Student: The target is a YHS domain-containing protein from Kordiimonadaceae: MLNSISSTLFKSIATMVAALMLASASYGGDTMVRTTNVSDHKLALKGYDAVAYFNQGAPVAGKSRFRHIHKGVEYRFSTAENRDRFAAKPAKYEPQYGGFCAFGASVGLKLEVDPEAFEIVEGKLYLNNSPEVHAMWLKDPSGRIKAADRKWKNIRTMAAASLSPTPYDE

The starting binder is a nanobody, numbered sequentially: EVQLVESGGGLVQTGDSLRLSCAASGSDISKYTAAWFRQAPGKQRELVARVYPSGSAEYADFAKVRFTISRDTAKQTVYLQMSSLRPEDTAVYYCAVREGYPWYWGQGTQVTVSS

The predicted pose of the binder on its target:
Amino acid sequence: MLNSISSTLFKSIATMVAALMLASASYGGDTMVRTTNVSDHKLALKGYDAVAYFNQGAPVAGKSRFRHIHKGVEYRFSTAENRDRFAAKPAKYEPQYGGFCAFGASVGLKLEVDPEAFEIVEGKLYLNNSPEVHAMWLKDPSGRIKAADRKWKNIRTMAAASLSPTPYDE
Amino acid sequence: EVQLVESGGGLVQTGDSLRLSCAASGSDISKYTAAWFRQAPGKQRELVARVYPSGSAEYADFAKVRFTISRDTAKQTVYLQMSSLRPEDTAVYYCAVREGYPWYWGQGTQVTVSS
Repeated sequence: MLNSISSTLFKSIATMVAALMLASASYGGDTMVRTTNVSDHKLALKGYDAVAYFNQGAPVAGKSRFRHIHKGVEYRFSTAENRDRFAAKPAKYEPQYGGFCAFGASVGLKLEVDPEAFEIVEGKLYLNNSPEVHAMWLKDPSGRIKAADRKWKNIRTMAAASLSPTPYDE
Repeated sequence: EVQLVESGGGLVQTGDSLRLSCAASGSDISKYTAAWFRQAPGKQRELVARVYPSGSAEYADFAKVRFTISRDTAKQTVYLQMSSLRPEDTAVYYCAVREGYPWYWGQGTQVTVSS
């Protein structure tokens, strides 16, 4: 009885993760290797201000006039001050896992993100695919981060279309 | 649902100390990140300090020496100890707790530092 209830909950979580992956895979997924999640013009974070998550505590859209190119990737900021803070210490403000979904990375995938679905943990920025995925991630942030940190080493240089999910707690 | 009530603000003079308190109810906040932000008139809200569940803390540059964030999990209260206050510290101070999505914010407490 208890094993049945636990198995049902686990299958429901796996089904939700699988549904997210199937939506991505139904269009073949991204076949190009991207170490950073960027738009067609090499724009990070869909133009959201990476510093604002830390210093303003909120997602804030950046402006094209306040931008900084870091390793070929454009980052935009809501103010010149935020741009200058990023330029001085890019590694402090860059989102983890190249700006791909933190939940996705924990299961070995590269998924798109909602810039509104964020979390700061121990001085690091994590983004998730949606508020719903973010809520799932928050049920075990430390376990998700541990798995994603480990798996990111391998998937960083792989195309999203080539990836298959693996459990985060193995 | 978490509710946050800030207190301890007021009018003080340059050089004074002040402790802000943020009483939390509706959830155990020890598992989540807590922070203080401030907003001066005509300015964007800015981080003052944040404390993680681990106990690690981060501070804005202006706060690193003069302010200390802490929490008392038994009282479900987050504190901001401010010392050596300056007129530029005049702002509404907001407590925030991140229990995932969304952030919970207090109503704010006014701190005014006269010269």

Tutor: Every structure and outcome here is a computed prediction, not an experimental measurement.

Student: With binder tyrosine 52 to glutamine and arginine 98 to histidine, how does binding compare with the starting design?

Tutor: It is predicted to be worse. In CDR2, Tyr52 lies against target Ile120, Val121 and Glu122 and hydrogen-bonds to Gly123's backbone. In CDR3, Arg98 bonds to target Phe118's backbone and forms a salt bridge with Glu119. The variant has no reliable pose, and either replacement could be responsible.

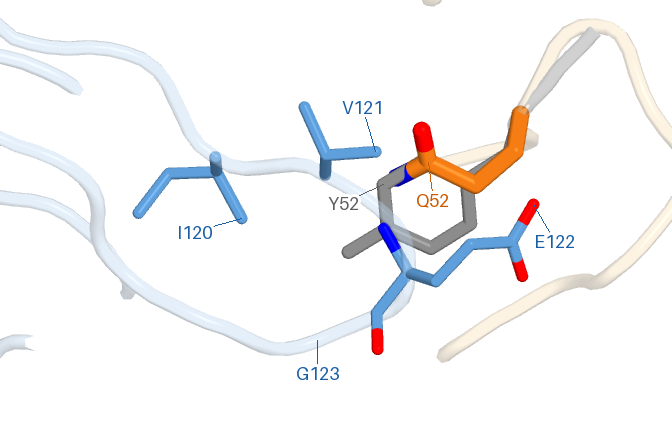
Tyrosine 52 to glutamine, overlaid on the earlier pose near target Ile120 to Gly123, with the old side chain gray, the new orange and target residues blue. Each close-up shows one of several predicted models, with close polar atoms joined by dashes; the text follows the consensus of the predictions, so the two can differ.

Student: Is glutamate 58 to tyrosine favourable?

Tutor: No, it is predicted to be strongly unfavourable. Glu58, in CDR2, only grazes target Gly123, yet the variant cannot be placed confidently. That faint contact explains little, though a bulky ring may not fit here.

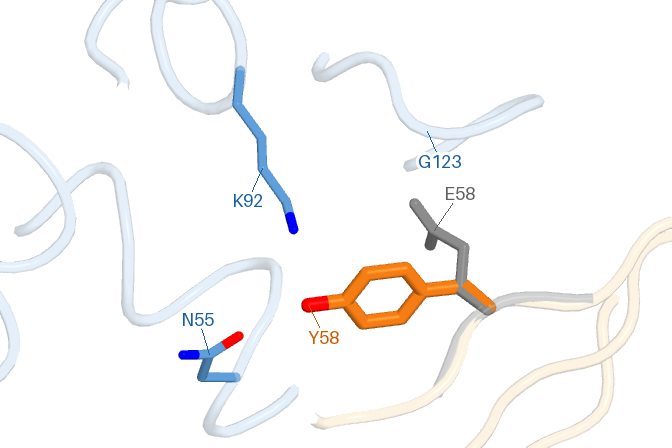
Glutamate 58 to tyrosine, overlaid on the earlier pose near target Asn55, Lys92 and Gly123.

Student: Would glutamate 58 to aspartate with tyrosine 101 to glycine make the complex more or less stable?

Tutor: More stable in the model, so this becomes the running best. The shorter Asp58 still grazes target Gly123, while Gly101 gives up the tyrosine's packing against target Glu116 and His134. The contacts don't explain the gain, though glycine might let CDR3 settle more comfortably.

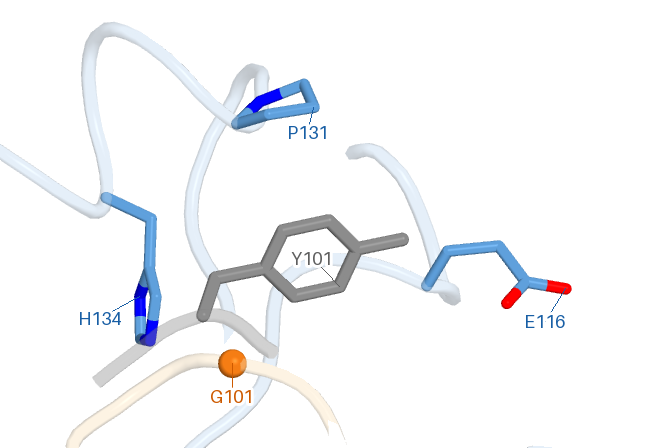
Tyrosine 101 to glycine, with target Glu116, Pro131 and His134.

Student: Briefly, what do serine 56 to phenylalanine and glycine 100 to serine do to binding?

Tutor: They impair predicted binding badly, leaving no trustworthy pose. Ser56, in CDR2, hydrogen-bonds to target Glu122, which phenylalanine's ring cannot do. Gly100, in CDR3, only brushes target Glu119, His134 and Leu138. Losing the bond is a plausible cause, but it isn't isolated.

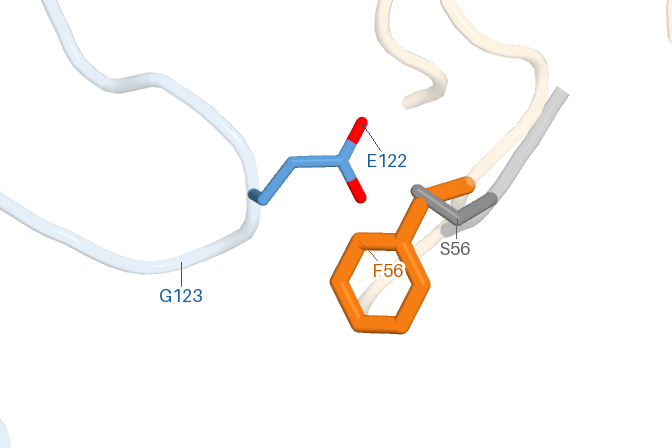
Serine 56 to phenylalanine, overlaid on the earlier pose near target Glu122 and Gly123.

Student: How does tryptophan 103 to threonine compare with the running best?

Tutor: It is predicted to bind far better and is carried forward. Trp103, at the end of CDR3, rested on target Gly57 and bonded to its backbone; threonine hardly reaches it. But framework Gln44 moves off target Gln56 to hydrogen-bond with Glu81 and Asn82, and binder Phe37 gains packing against target Asn55. Removing the large ring may let the framework seat better.

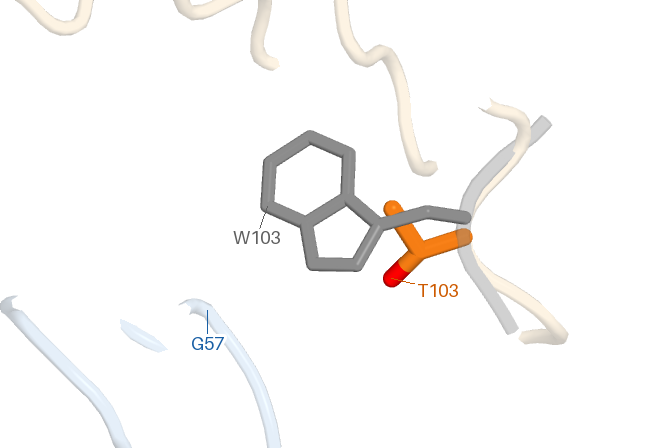
Tryptophan 103 to threonine, with target Gly57.

Student: Are tyrosine 52 to glutamine and serine 56 to asparagine favourable together?

Tutor: No, the prediction is very unfavourable. Asn56 keeps the hydrogen bond to target Glu122 and packs against it too. Gln52, however, only skims target Ile120 and Val121 and loses the Gly123 bond. That suggests this stretch needs the broad face and hydroxyl of tyrosine.

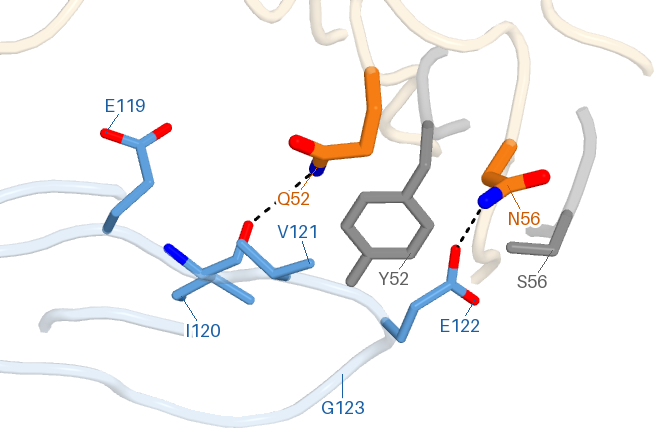
Tyrosine 52 to glutamine and serine 56 to asparagine, with target Glu119 to Gly123.

Student: Is the complex more or less stable with arginine 50 to glutamate and arginine 98 to serine?

Tutor: Much less stable, by prediction, with no dependable pose. Arg50, in CDR2, bonds to target Phe54's backbone and leans on Ile120. Glutamate cannot donate that bond, and serine cannot replace Arg98's salt bridge to target Glu119. Removing both positive charges probably suits this acidic patch poorly.

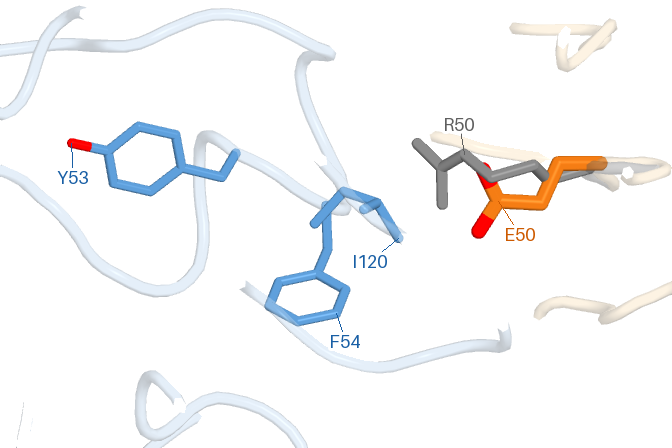
Arginine 50 to glutamate, overlaid on the earlier pose near target Tyr53, Phe54 and Ile120.

Student: What about serine 56 to glycine with arginine 98 to leucine?

Tutor: Predicted binding drops sharply. Gly56 loses the bond to target Glu122. Leu98 packs against target Glu119 and Ile120, but without the salt bridge or the Phe118 bond. Binder Thr33 and Thr103 gain bonds to the target backbone, while binder Gln44 loses target Asn82. The new contacts apparently cannot make up for the lost ones.

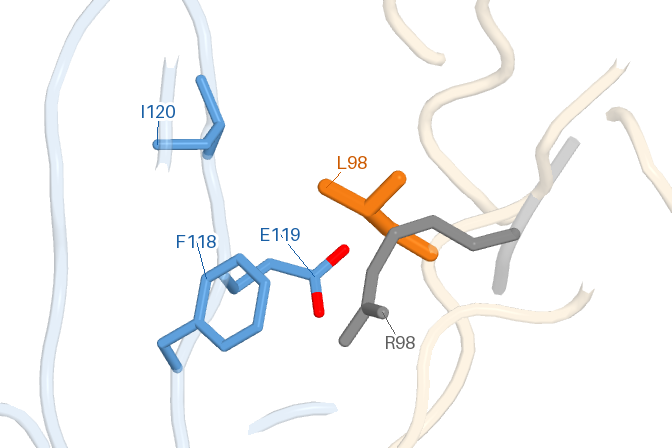
Arginine 98 to leucine, with target Phe118, Glu119 and Ile120.

Student: How do arginine 98 to asparagine and threonine 103 to arginine compare with the running best?

Tutor: Modelled binding is far worse. Asn98 hydrogen-bonds to target Glu119, but has no charge and no longer holds Phe118. Arg103 bonds to target Gly57's backbone and packs on Phe118, while binder Gln44 lets go of target Glu81 and Asn82. As with tryptophan, a large residue at 103 coincides with the absence of those framework bonds, though either mutation could contribute.

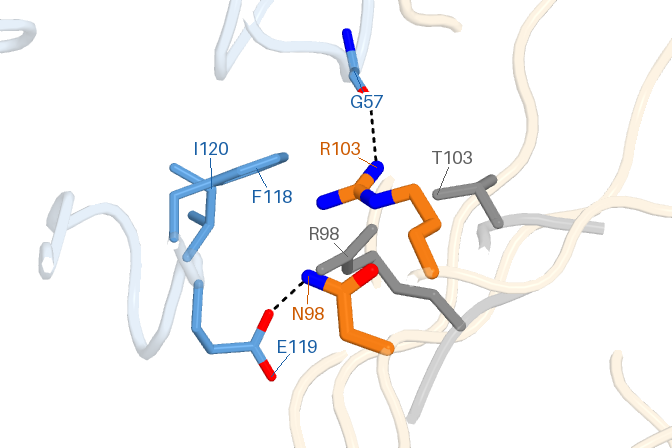
Arginine 98 to asparagine and threonine 103 to arginine, with target Gly57, Phe118, Glu119 and Ile120.

Student: Is lysine 31 to threonine with tyrosine 32 to valine a favourable change?

Tutor: Yes, it is predicted to be, and it becomes the running best. Neither CDR1 position touches the target consistently, before or after, so contacts offer no explanation. An indirect effect on loop shape is possible.

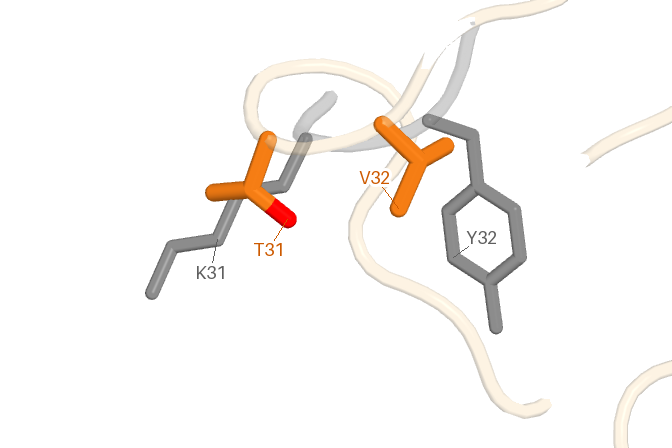
Lysine 31 to threonine and tyrosine 32 to valine, with no target residue close enough to draw.

Student: Would threonine 31 to phenylalanine and glycine 100 to arginine make the complex more or less stable?

Tutor: Computed stability is about equal, so the running best stays. Phe31 finds no lasting contact, and Arg100 just brushes target Leu138, as glycine did. Both positions seem to have room for bulk without putting it to use.

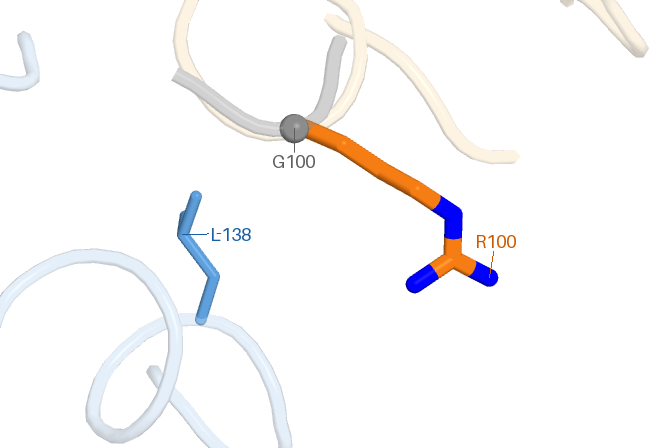
Glycine 100 to arginine, with target Leu138.

Student: Briefly, serine 54 to histidine?

Tutor: It impairs predicted binding. Ser54, in CDR2, joins Ser56 in hydrogen-bonding to target Glu122, whereas His54 makes no persistent contact. A small hydroxyl seems to meet that carboxylate at a distance and angle the ring cannot match.

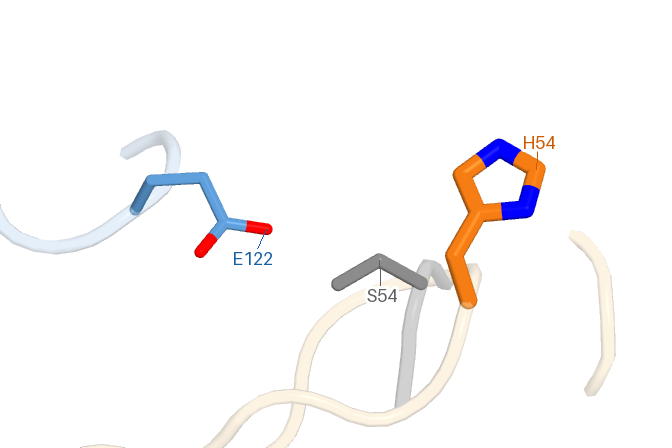
Serine 54 to histidine, with target Glu122.

Student: How does arginine 50 to lysine compare with the running best?

Tutor: It is expected to bind far worse, and its placement is uncertain. Lysine keeps the positive charge, so charge alone seems insufficient. Arginine's longer reach and flat guanidinium group may be needed to bond to target Phe54's backbone while resting against Ile120.

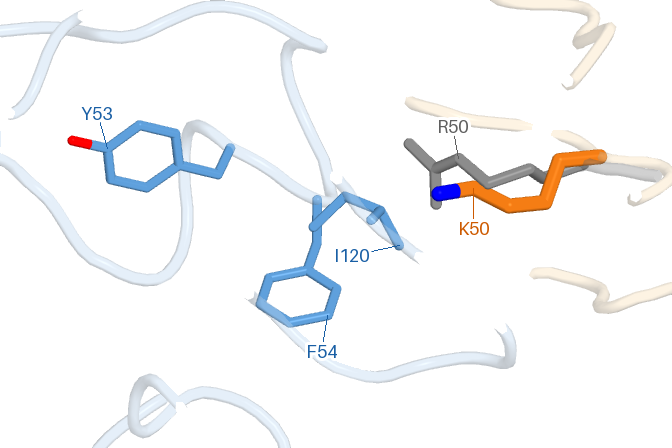
Arginine 50 to lysine, overlaid on the earlier pose near target Tyr53, Phe54 and Ile120.

Student: Is tyrosine 52 to phenylalanine with serine 54 to aspartate favourable?

Tutor: No, it is modelled as highly unfavourable, without a reliable pose. Phenylalanine keeps the ring but lacks the hydroxyl for bonding to target Gly123. Aspartate would put a negative charge beside target Glu122, where serine donated a bond. Either could do the damage.

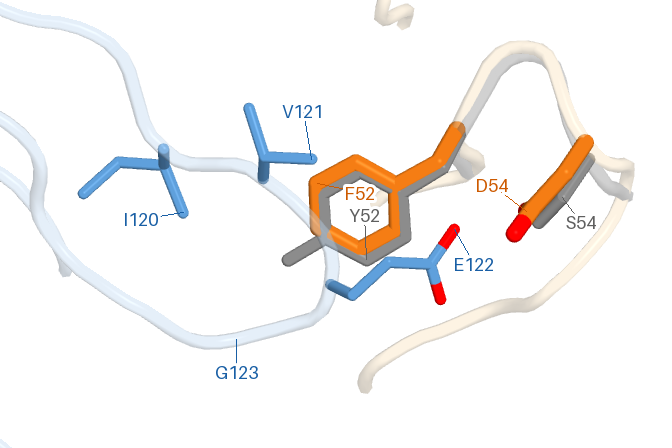
Tyrosine 52 to phenylalanine and serine 54 to aspartate, overlaid on the earlier pose near target Ile120 to Gly123.

Student: Would arginine 50 to valine give a more or less stable complex?

Tutor: A far less stable one is predicted, again with no convincing pose. Valine is hydrophobic, like target Ile120, but it is short and its side chain cannot bond to target Phe54's backbone. As with lysine, arginine's particular shape appears hard to replace.

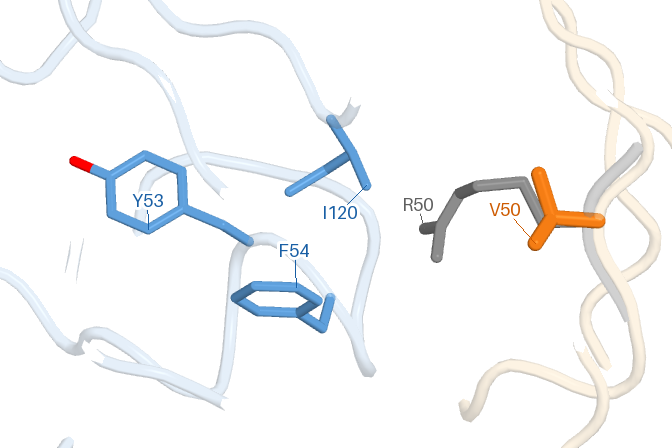
Arginine 50 to valine, overlaid on the earlier pose near target Tyr53, Phe54 and Ile120.

Student: And serine 56 to alanine with aspartate 58 to glycine?

Tutor: They greatly weaken predicted binding and leave the pose unresolved. Alanine lacks the hydroxyl that bonds to target Glu122. Asp58 had only slight contact with target Gly123, but glycine could loosen CDR2, so the blame cannot be assigned.

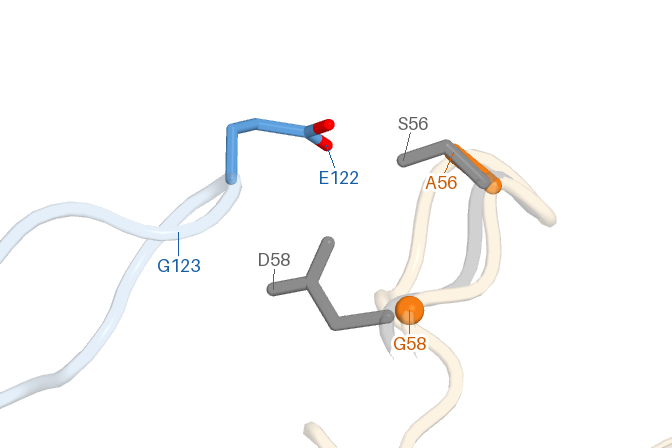
Serine 56 to alanine and aspartate 58 to glycine, overlaid on the earlier pose near target Glu122 and Gly123.

Student: How do glycine 100 to glutamine and glycine 101 to glutamine compare with the running best?

Tutor: Binding is predicted to be worse. Gln100 packs against target Leu138 and Gln101 against His134, where the glycines made only glancing contact, so more contact does not help here. Since arginine at 100 seemed tolerated, and tyrosine at 101 was dropped in an improved variant, the loop may prefer glycine at 101. No variant tests that alone.

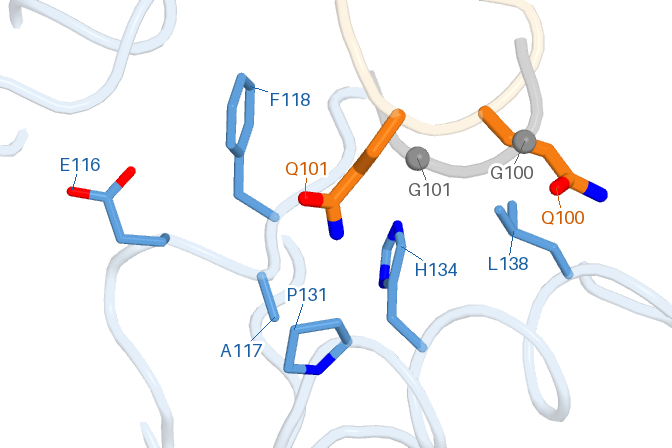
Glycine 100 to glutamine and glycine 101 to glutamine, with nearby target residues including His134 and Leu138.

Student: Which design is best overall?

Tutor: The one combining lysine 31 to threonine, tyrosine 32 to valine, glutamate 58 to aspartate, tyrosine 101 to glycine and tryptophan 103 to threonine. It is predicted to bind far better than the start, with a confidently modelled interface.

Its sequence is: EVQLVESGGGLVQTGDSLRLSCAASGSDISTVTAAWFRQAPGKQRELVARVYPSGSADYADFAKVRFTISRDTAKQTVYLQMSSLRPEDTAVYYCAVREGGPTYWGQGTQVTVSS

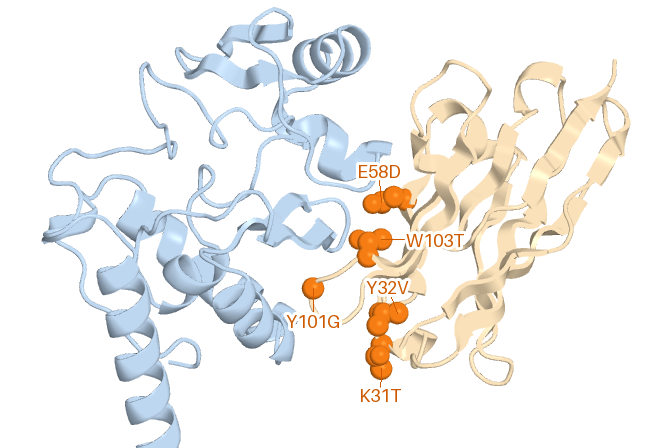
The final complex, with the target pale blue, the binder pale orange and side chains that differ from the start as orange spheres.

Student: What does this target want from a binder?

Tutor: The predictions favour a precise polar grip on target Phe118 to Gly123. Binder Arg98 pairs with target Glu119 and bonds to Phe118's backbone, Tyr52 covers target Ile120 to Glu122 and bonds to Gly123, and Ser54 and Ser56 donate hydrogen bonds to target Glu122. Binder Arg50 links target Ile120 to Phe54's backbone. The evidence is most direct at 50 and 54, which were mutated alone.

The framework carries the rest: Phe37, Arg45 and Leu47 meet target Asn55 to Gly57, and Gln44 bonds to target Thr79, Glu81 and Asn82. The predictions also favour a small residue at binder 103 and, less certainly, glycine at 101 and aspartate at 58. They argue against replacing Arg50, Tyr52 or Arg98, removing the hydrogen-bond donors facing target Glu122, or putting a bulky ring at 54 or 58.